Designing a minibinder for a Eubacteriales glutaredoxin

Target, glutaredoxin from Eubacteriales: MSKNVLIYTFETCPYCIRAKRLLSRNNIEFQEVDITNDEDKLNDLEKKTGVGTVPQIFVDGNFIGGCDDLYELYRNKEFPKVFGE

Starting binder: SELEKQIGEVADHFEDLMEDLKDPEERRAALEEARRLKEGGEYRELLVAMSDVIKKNFPKSLYAKLILAMIAELLKAVDAQ

Predicted structure:
Amino acid sequence: MSKNVLIYTFETCPYCIRAKRLLSRNNIEFQEVDITNDEDKLNDLEKKTGVGTVPQIFVDGNFIGGCDDLYELYRNKEFPKVFGE
Amino acid sequence: SELEKQIGEVADHFEDLMEDLKDPEERRAALEEARRLKEGGEYRELLVAMSDVIKKNFPKSLYAKLILAMIAELLKAVDAQ
């Protein structure tokens, strides 16, 4: 069973695009929530994660970080562990 | 430096975008030239070279347009020093 991947993004965010491209190249399905104009949601995310920027990536509700964190997992070959069954 | 950090970030986006180049030889050549220019500290030439490759190959890509905007701002900063 695959994990539920959720990414919060802004519409014109280069690192958001980079993160989505990495997920897609590795055949990882994800739901995107565009919060470009949703200040309340961004504030809620910052309270939850300590991070006020996008992208913010969650796997089964657990925060795993942003674009740099995603690339670190990829470089360390942790994608099967994090995103696999 | 802050300028060098920002140029490195743009280069990272450039490398990612180059995965979309269909011709593997053109992709390899573009990446090798960018790496050479970056290692040589030839930042203006690096920014121009990346811009030229992007404009030629990705005229309709949103990602490419965002990278080009970043390059344009960095070129202004390089030219202002």

All structures here are predicted, and every effect on binding is judged from those computed complexes rather than measured.

1. Problem: For predicted binding to the target, is the binder's E4K variant an upgrade or a downgrade? Solution: Neither; a sideways move. Position 4 lies early in the binder's helix 1, where neither glutamate nor lysine keeps a steady contact with the target. The charge reversal probably happens too far from the interface to matter. The starting design remains the template, the best design so far, on which the next edit is made.

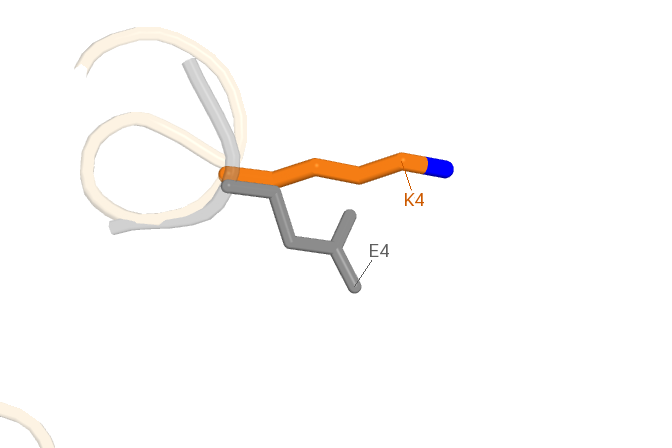
E4K, with the old side chain gray and the new one orange; target residues, blue in these close-ups, are too distant to appear here. In every panel, a dashed line is a polar contact in that particular model; the text goes by what most predictions agree on, which may be fewer bonds.

2. Problem: What is the expected binding outcome of D12K? Solution: Probably unchanged binding. In helix 1, D12 only grazes the target's R18, whereas the longer lysine rests against it. That added contact pairs positive side chains, and the binder's E9 also ends up near the target's similarly negative D68. Repulsion may cancel any gain from packing. The template keeps D12.

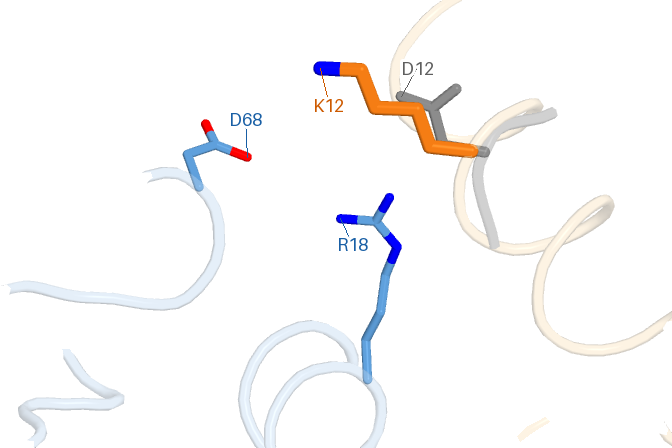
D12K, shown with target residues R18 and D68.

3. Problem: Relative to the template, is the D20E variant predicted to be a tighter or a looser binder? Solution: Much looser. D20, in helix 1, forms a salt bridge with the target's R21. Glutamate keeps the charge and adds just one methylene group, yet the variant cannot be placed reliably on the target. This suggests that the reach of the side chain matters as well as its charge. The edit is dropped.

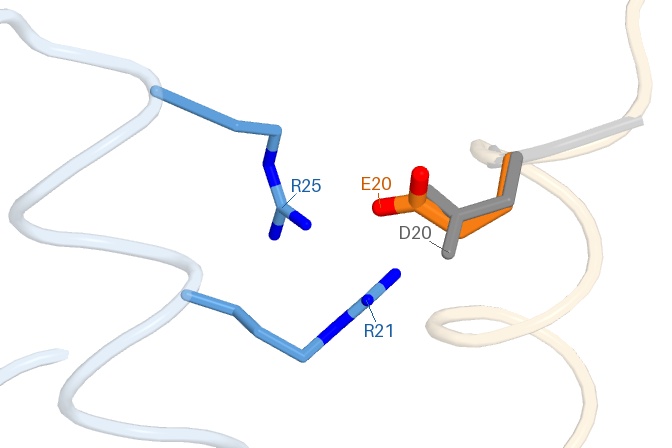
D20E laid onto the template's pose, with target residues R21 and R25.

4. Problem: With E9Y and M70K together, does the modelled binder become less sticky toward the target? Solution: Yes, far less sticky. In the template, E9 of helix 1 brushes the target's Y15, and M70 of helix 4 lies against the target's P14. The variant has no dependable docked arrangement. Tyrosine may crowd Y15, or lysine may bring an unwelcome charge to the nonpolar proline ring, but the effects cannot be separated. Neither edit is kept.

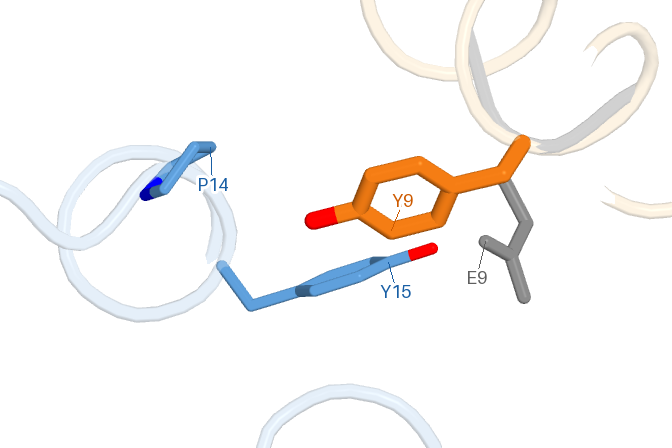
E9Y laid onto the template's pose, with target residues P14 and Y15.

5. Problem: Is predicted binding worse or better with Y63F? Solution: Far worse. Y63, in helix 4, nestles against the target's P14, I17 and R21. Phenylalanine preserves the ring and removes only the hydroxyl, but the binder's placement becomes uncertain. No hydrogen bond from that hydroxyl to the target is identified, so the contacts do not explain the size of the loss. Y63 stays.

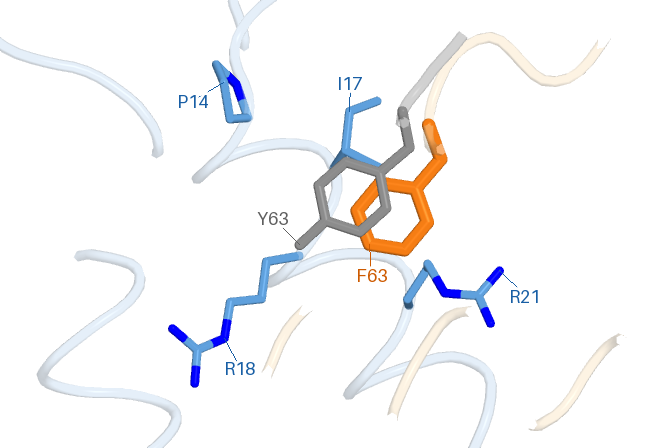
Y63F, shown with target residues P14, I17, R18 and R21.

6. Problem: How should the variant with D16Y and L17E rank against the template in predicted binding? Solution: Below the template. Both positions are in helix 1. D16 lies against the target's R18 and R21, forms salt bridges with R21 and R25, and has a backbone hydrogen bond with R21, which L17 only skims. No reliable complex emerges for the variant. Losing the negative charge at 16 is a plausible cause, although L17E may contribute. Both edits are discarded.

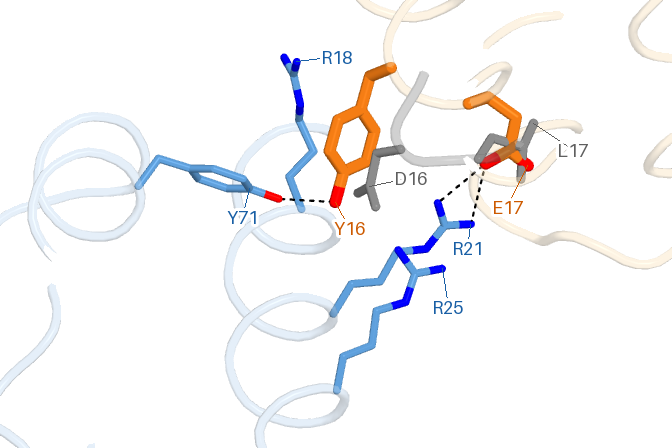
D16Y and L17E, shown with target residues R18, R21, R25 and Y71.

7. Problem: In predicted binding, is the L66I variant an upgrade or a downgrade? Solution: Neither; it holds about level. L66, in helix 4, sits against the target's T12 and P14, and isoleucine does the same. The two side chains are nonpolar and equal in size, so this spot seems to tolerate a shift in branching. The template retains leucine.

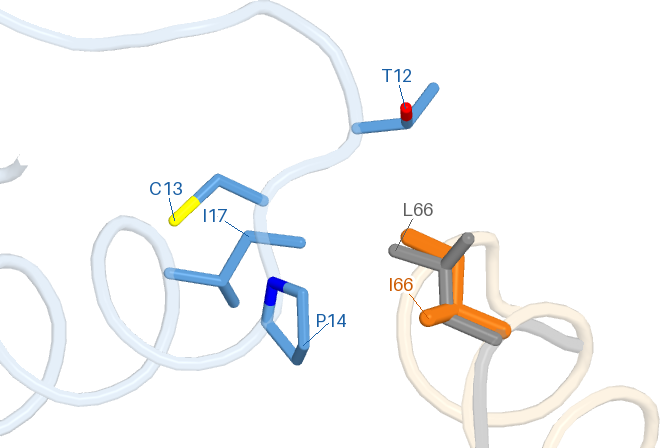
L66I, shown with target residues T12, C13, P14 and I17.

8. Problem: What binding outcome is expected from D16M? Solution: Probably greatly diminished binding. Methionine is neutral and cannot replace the aspartate's salt bridges to the target's R21 and R25, and the variant finds no convincing position on the target. With L17 untouched this time, replacing D16 is enough to do the damage. The arginines appear to need an acidic partner here, and D16 is retained.

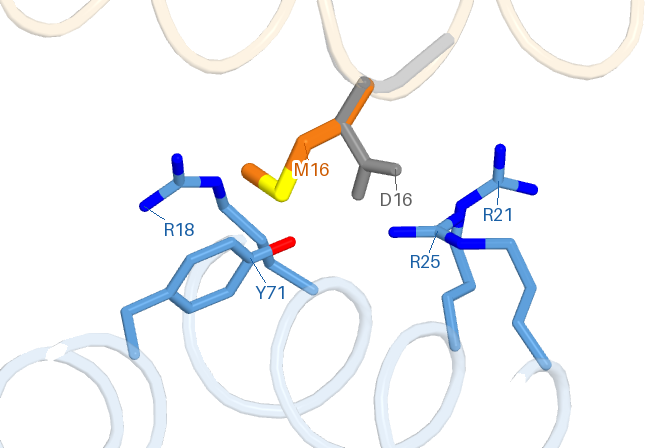
D16M laid onto the template's pose, with target residues R18, R21, R25 and Y71.

9. Problem: Is the variant with H13M and E19S predicted to bind more tightly or more loosely than the template? Solution: Much more loosely. In helix 1, the H13 ring fits against the target's P14, Y15 and R18, while E19 has only a glancing contact with the target's R25. The variant's docking is unresolved. Flexible methionine may be a poor substitute for a flat ring, but serine also removes a charge near R25, so neither edit can be blamed alone. The template is unchanged.

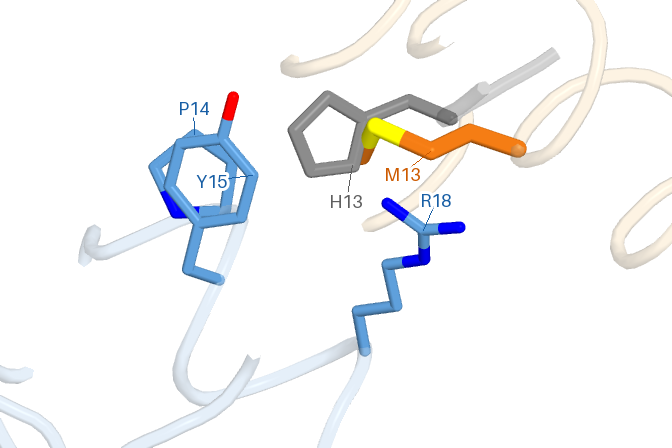
H13M, shown with target residues P14, Y15 and R18.

10. Problem: With L66H, is the binder expected to become less sticky toward the target? Solution: Yes, much less sticky. Leucine's contact with the target's T12 and P14 gives way to a complex that cannot be modelled with confidence. Since isoleucine is tolerated, the likely trouble is that histidine is polar and flat where a branched hydrocarbon fits. L66 stays.

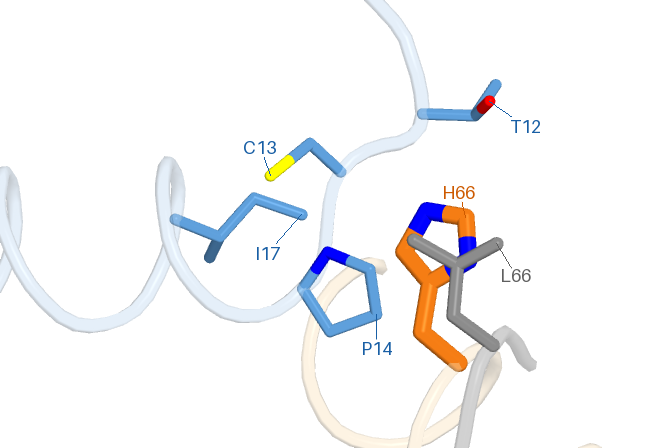
L66H, shown with target residues T12, C13, P14 and I17.

11. Problem: Is modelled binding worse or better with D20Q? Solution: Worse, by a wide margin. Neutral glutamine cannot form the aspartate's salt bridge with the target's R21, and no trustworthy placement results. Glutamate also fares badly despite its charge, and both replacements are longer than aspartate, so a short acidic side chain seems to suit this position. D20 is kept.

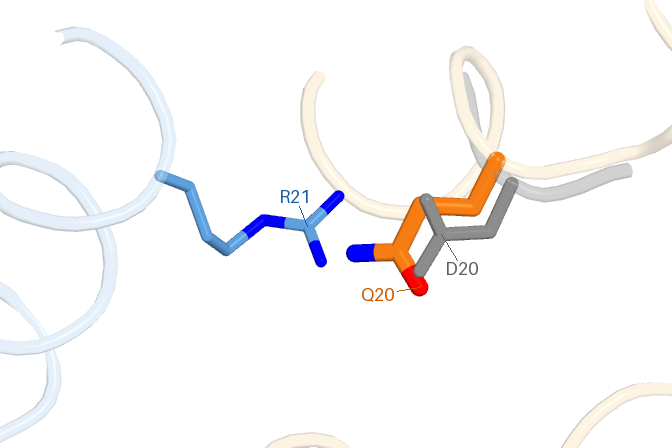
D20Q laid onto the template's pose, with target residue R21.

12. Problem: Where should the variant with E9D and E19Q rank against the template in predicted binding? Solution: Above the template. E9 only brushes the target's Y15, but the shorter D9 settles against it and forms a hydrogen bond. Position 19 stays peripheral, exchanging a faint contact with the target's R25 for one with R21. The new hydrogen bond is an attractive explanation, though neither edit is tested alone. Both are carried into the new template.

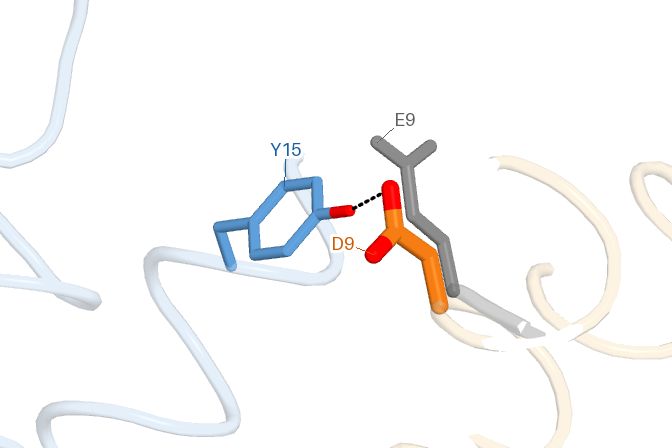
E9D, shown with target residue Y15.

13. Problem: For predicted binding, is the L62Y variant an upgrade or a downgrade? Solution: An upgrade. L62, in helix 4, only just reaches the target's E11 and I17. Tyrosine rests against I17 and makes a hydrogen bond to the backbone of E11, in a target loop. Its larger ring and polar tip apparently use a surface that leucine leaves mostly untouched. Y62 joins the template.

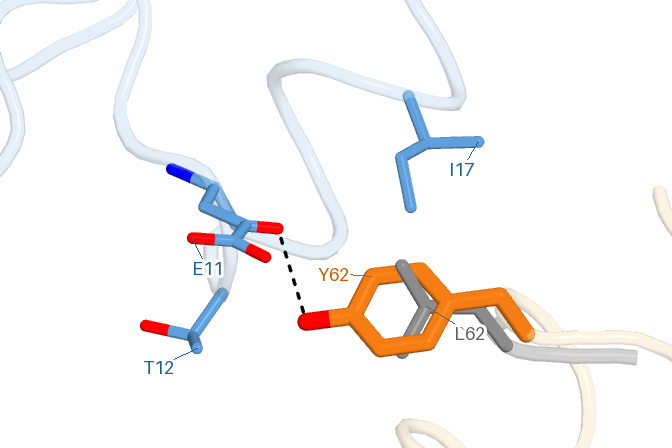
L62Y, shown with target residues E11, T12 and I17.

14. Problem: What is the expected binding outcome of Y63F on this updated template? Solution: Probably sharply diminished binding, as before. Y63 still lies against the target's P14, I17 and R21, and with phenylalanine the complex again becomes uncertain. The neighbouring Y62 does not rescue it. The repeat suggests that the hydroxyl matters, although the contacts do not show why. Y63 remains.

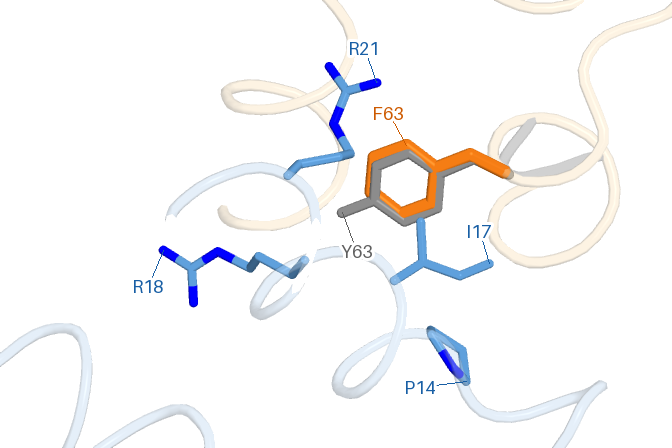
Y63F laid onto the template's pose, with target residues P14, I17, R18 and R21.

15. Problem: Relative to the template, is the variant with D16L and L17G a tighter or a looser binder in the prediction? Solution: Far looser. Leucine cannot make D16's salt bridges to the target's R21 and R25. Glycine removes the side chain that skims R21 and may also destabilize helix 1. The variant has no well-defined docking. The result fits a need for aspartate at 16, but the edits share the blame in unknown proportions, and both are dropped.

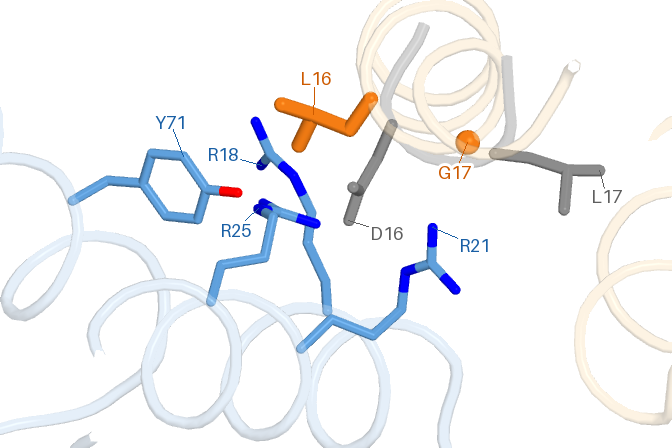
D16L and L17G laid onto the template's pose, with target residues R18, R21, R25 and Y71.

16. Problem: With Q19E and Y62S, does the modelled binder become less sticky toward the target? Solution: Yes, far less sticky. Q19 grazes the target's R25 in this template, while the restored glutamate has no lasting contact. Serine at 62 loses both the packing against the target's I17 and the hydrogen bond to E11, and the binder's Y63 also loses touch with the target's P14. Serine's hydroxyl is probably on too short a side chain to replace tyrosine's, though Q19E may add to the loss. The template keeps Q19 and Y62.

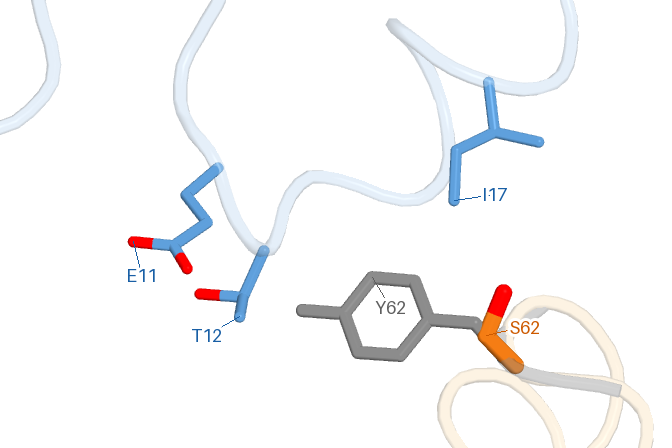
Y62S, shown with target residues E11, T12 and I17.

17. Problem: Is predicted binding worse or better with H13F? Solution: Far better. Phenylalanine meets the same target residues as histidine, P14, Y15 and R18, and the binder's Y63 now lies against R18 too. A slightly larger, less polar ring plausibly fits better against proline, tyrosine and the flat end of arginine. A ring preference would also fit the poor result for methionine paired with E19S. F13 enters the template.

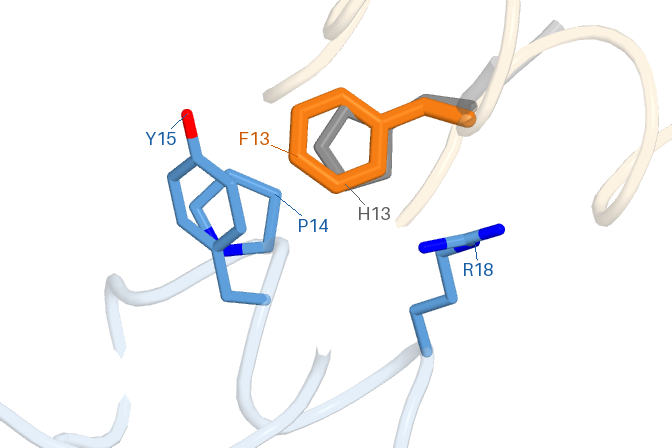
H13F, shown with target residues P14, Y15 and R18.

18. Problem: How should the D16T variant rank against the template in predicted binding? Solution: Far below it. Threonine is small and polar, but has no charge to pair with the target's R21 and R25, and the binder can no longer be placed with confidence. Every replacement tried at 16 is neutral, and every such variant falls behind, which points to the charge as important. D16 stays.

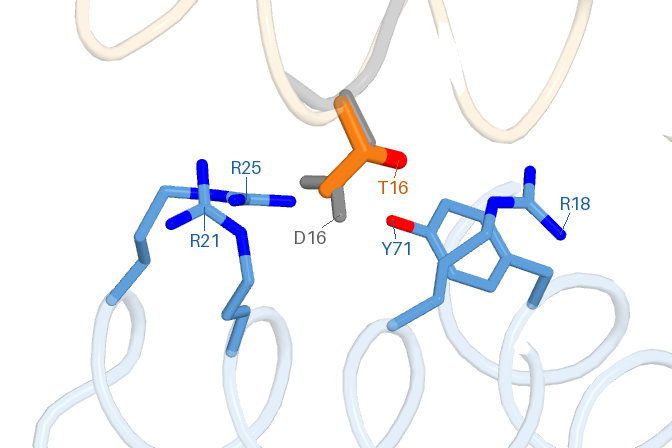
D16T laid onto the template's pose, with target residues R18, R21, R25 and Y71.

The best design overall carries E9D, H13F, E19Q and L62Y. It is predicted to bind far better than the starting design, and its interface is modelled with confidence.

Final binder: SELEKQIGDVADFFEDLMQDLKDPEERRAALEEARRLKEGGEYRELLVAMSDVIKKNFPKSYYAKLILAMIAELLKAVDAQ

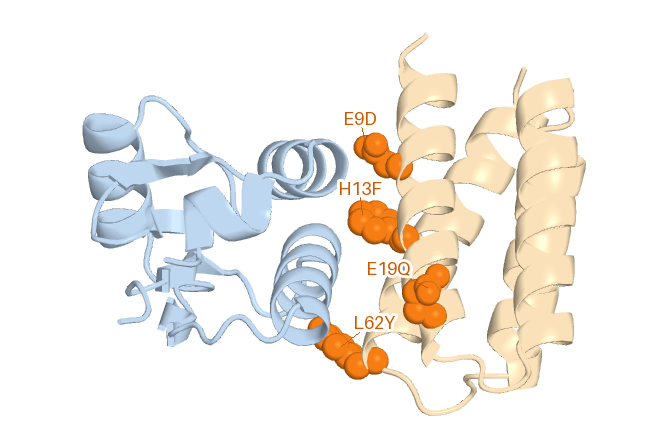
The whole final complex, with the target pale blue, the binder pale orange and the side chains that differ from the start as orange spheres.

What does this target want from a binder? On helix 1, the predictions favor aspartates at 16 and 20, with D16 bridging to the target's R21 and R25, and D20 to R21. They favor a nonpolar aromatic ring at 13, against the target's P14, Y15 and R18. D9, hydrogen bonded to the target's Y15, and the peripheral Q19 are favored as a pair.

On helix 4, they favor tyrosine at 63, against the target's P14, I17, R18 and R21, and tyrosine at 62, against I17. The hydrogen bond from Y62 to the target's E11 is not seen in the final model, so packing may be its steadier contribution. Position 66 suits leucine or isoleucine beside the target's T12 and P14, and M70 adds nonpolar contact with P14.

The predictions argue against neutral residues at 16, longer ones at 20, removing the hydroxyl at 63 and placing histidine at 66. Methionine at 13, serine at 62, tyrosine at 9 and lysine at 70 also look risky, though each appears only alongside another edit. Switching to lysine at 4 or 12 brings no predicted gain.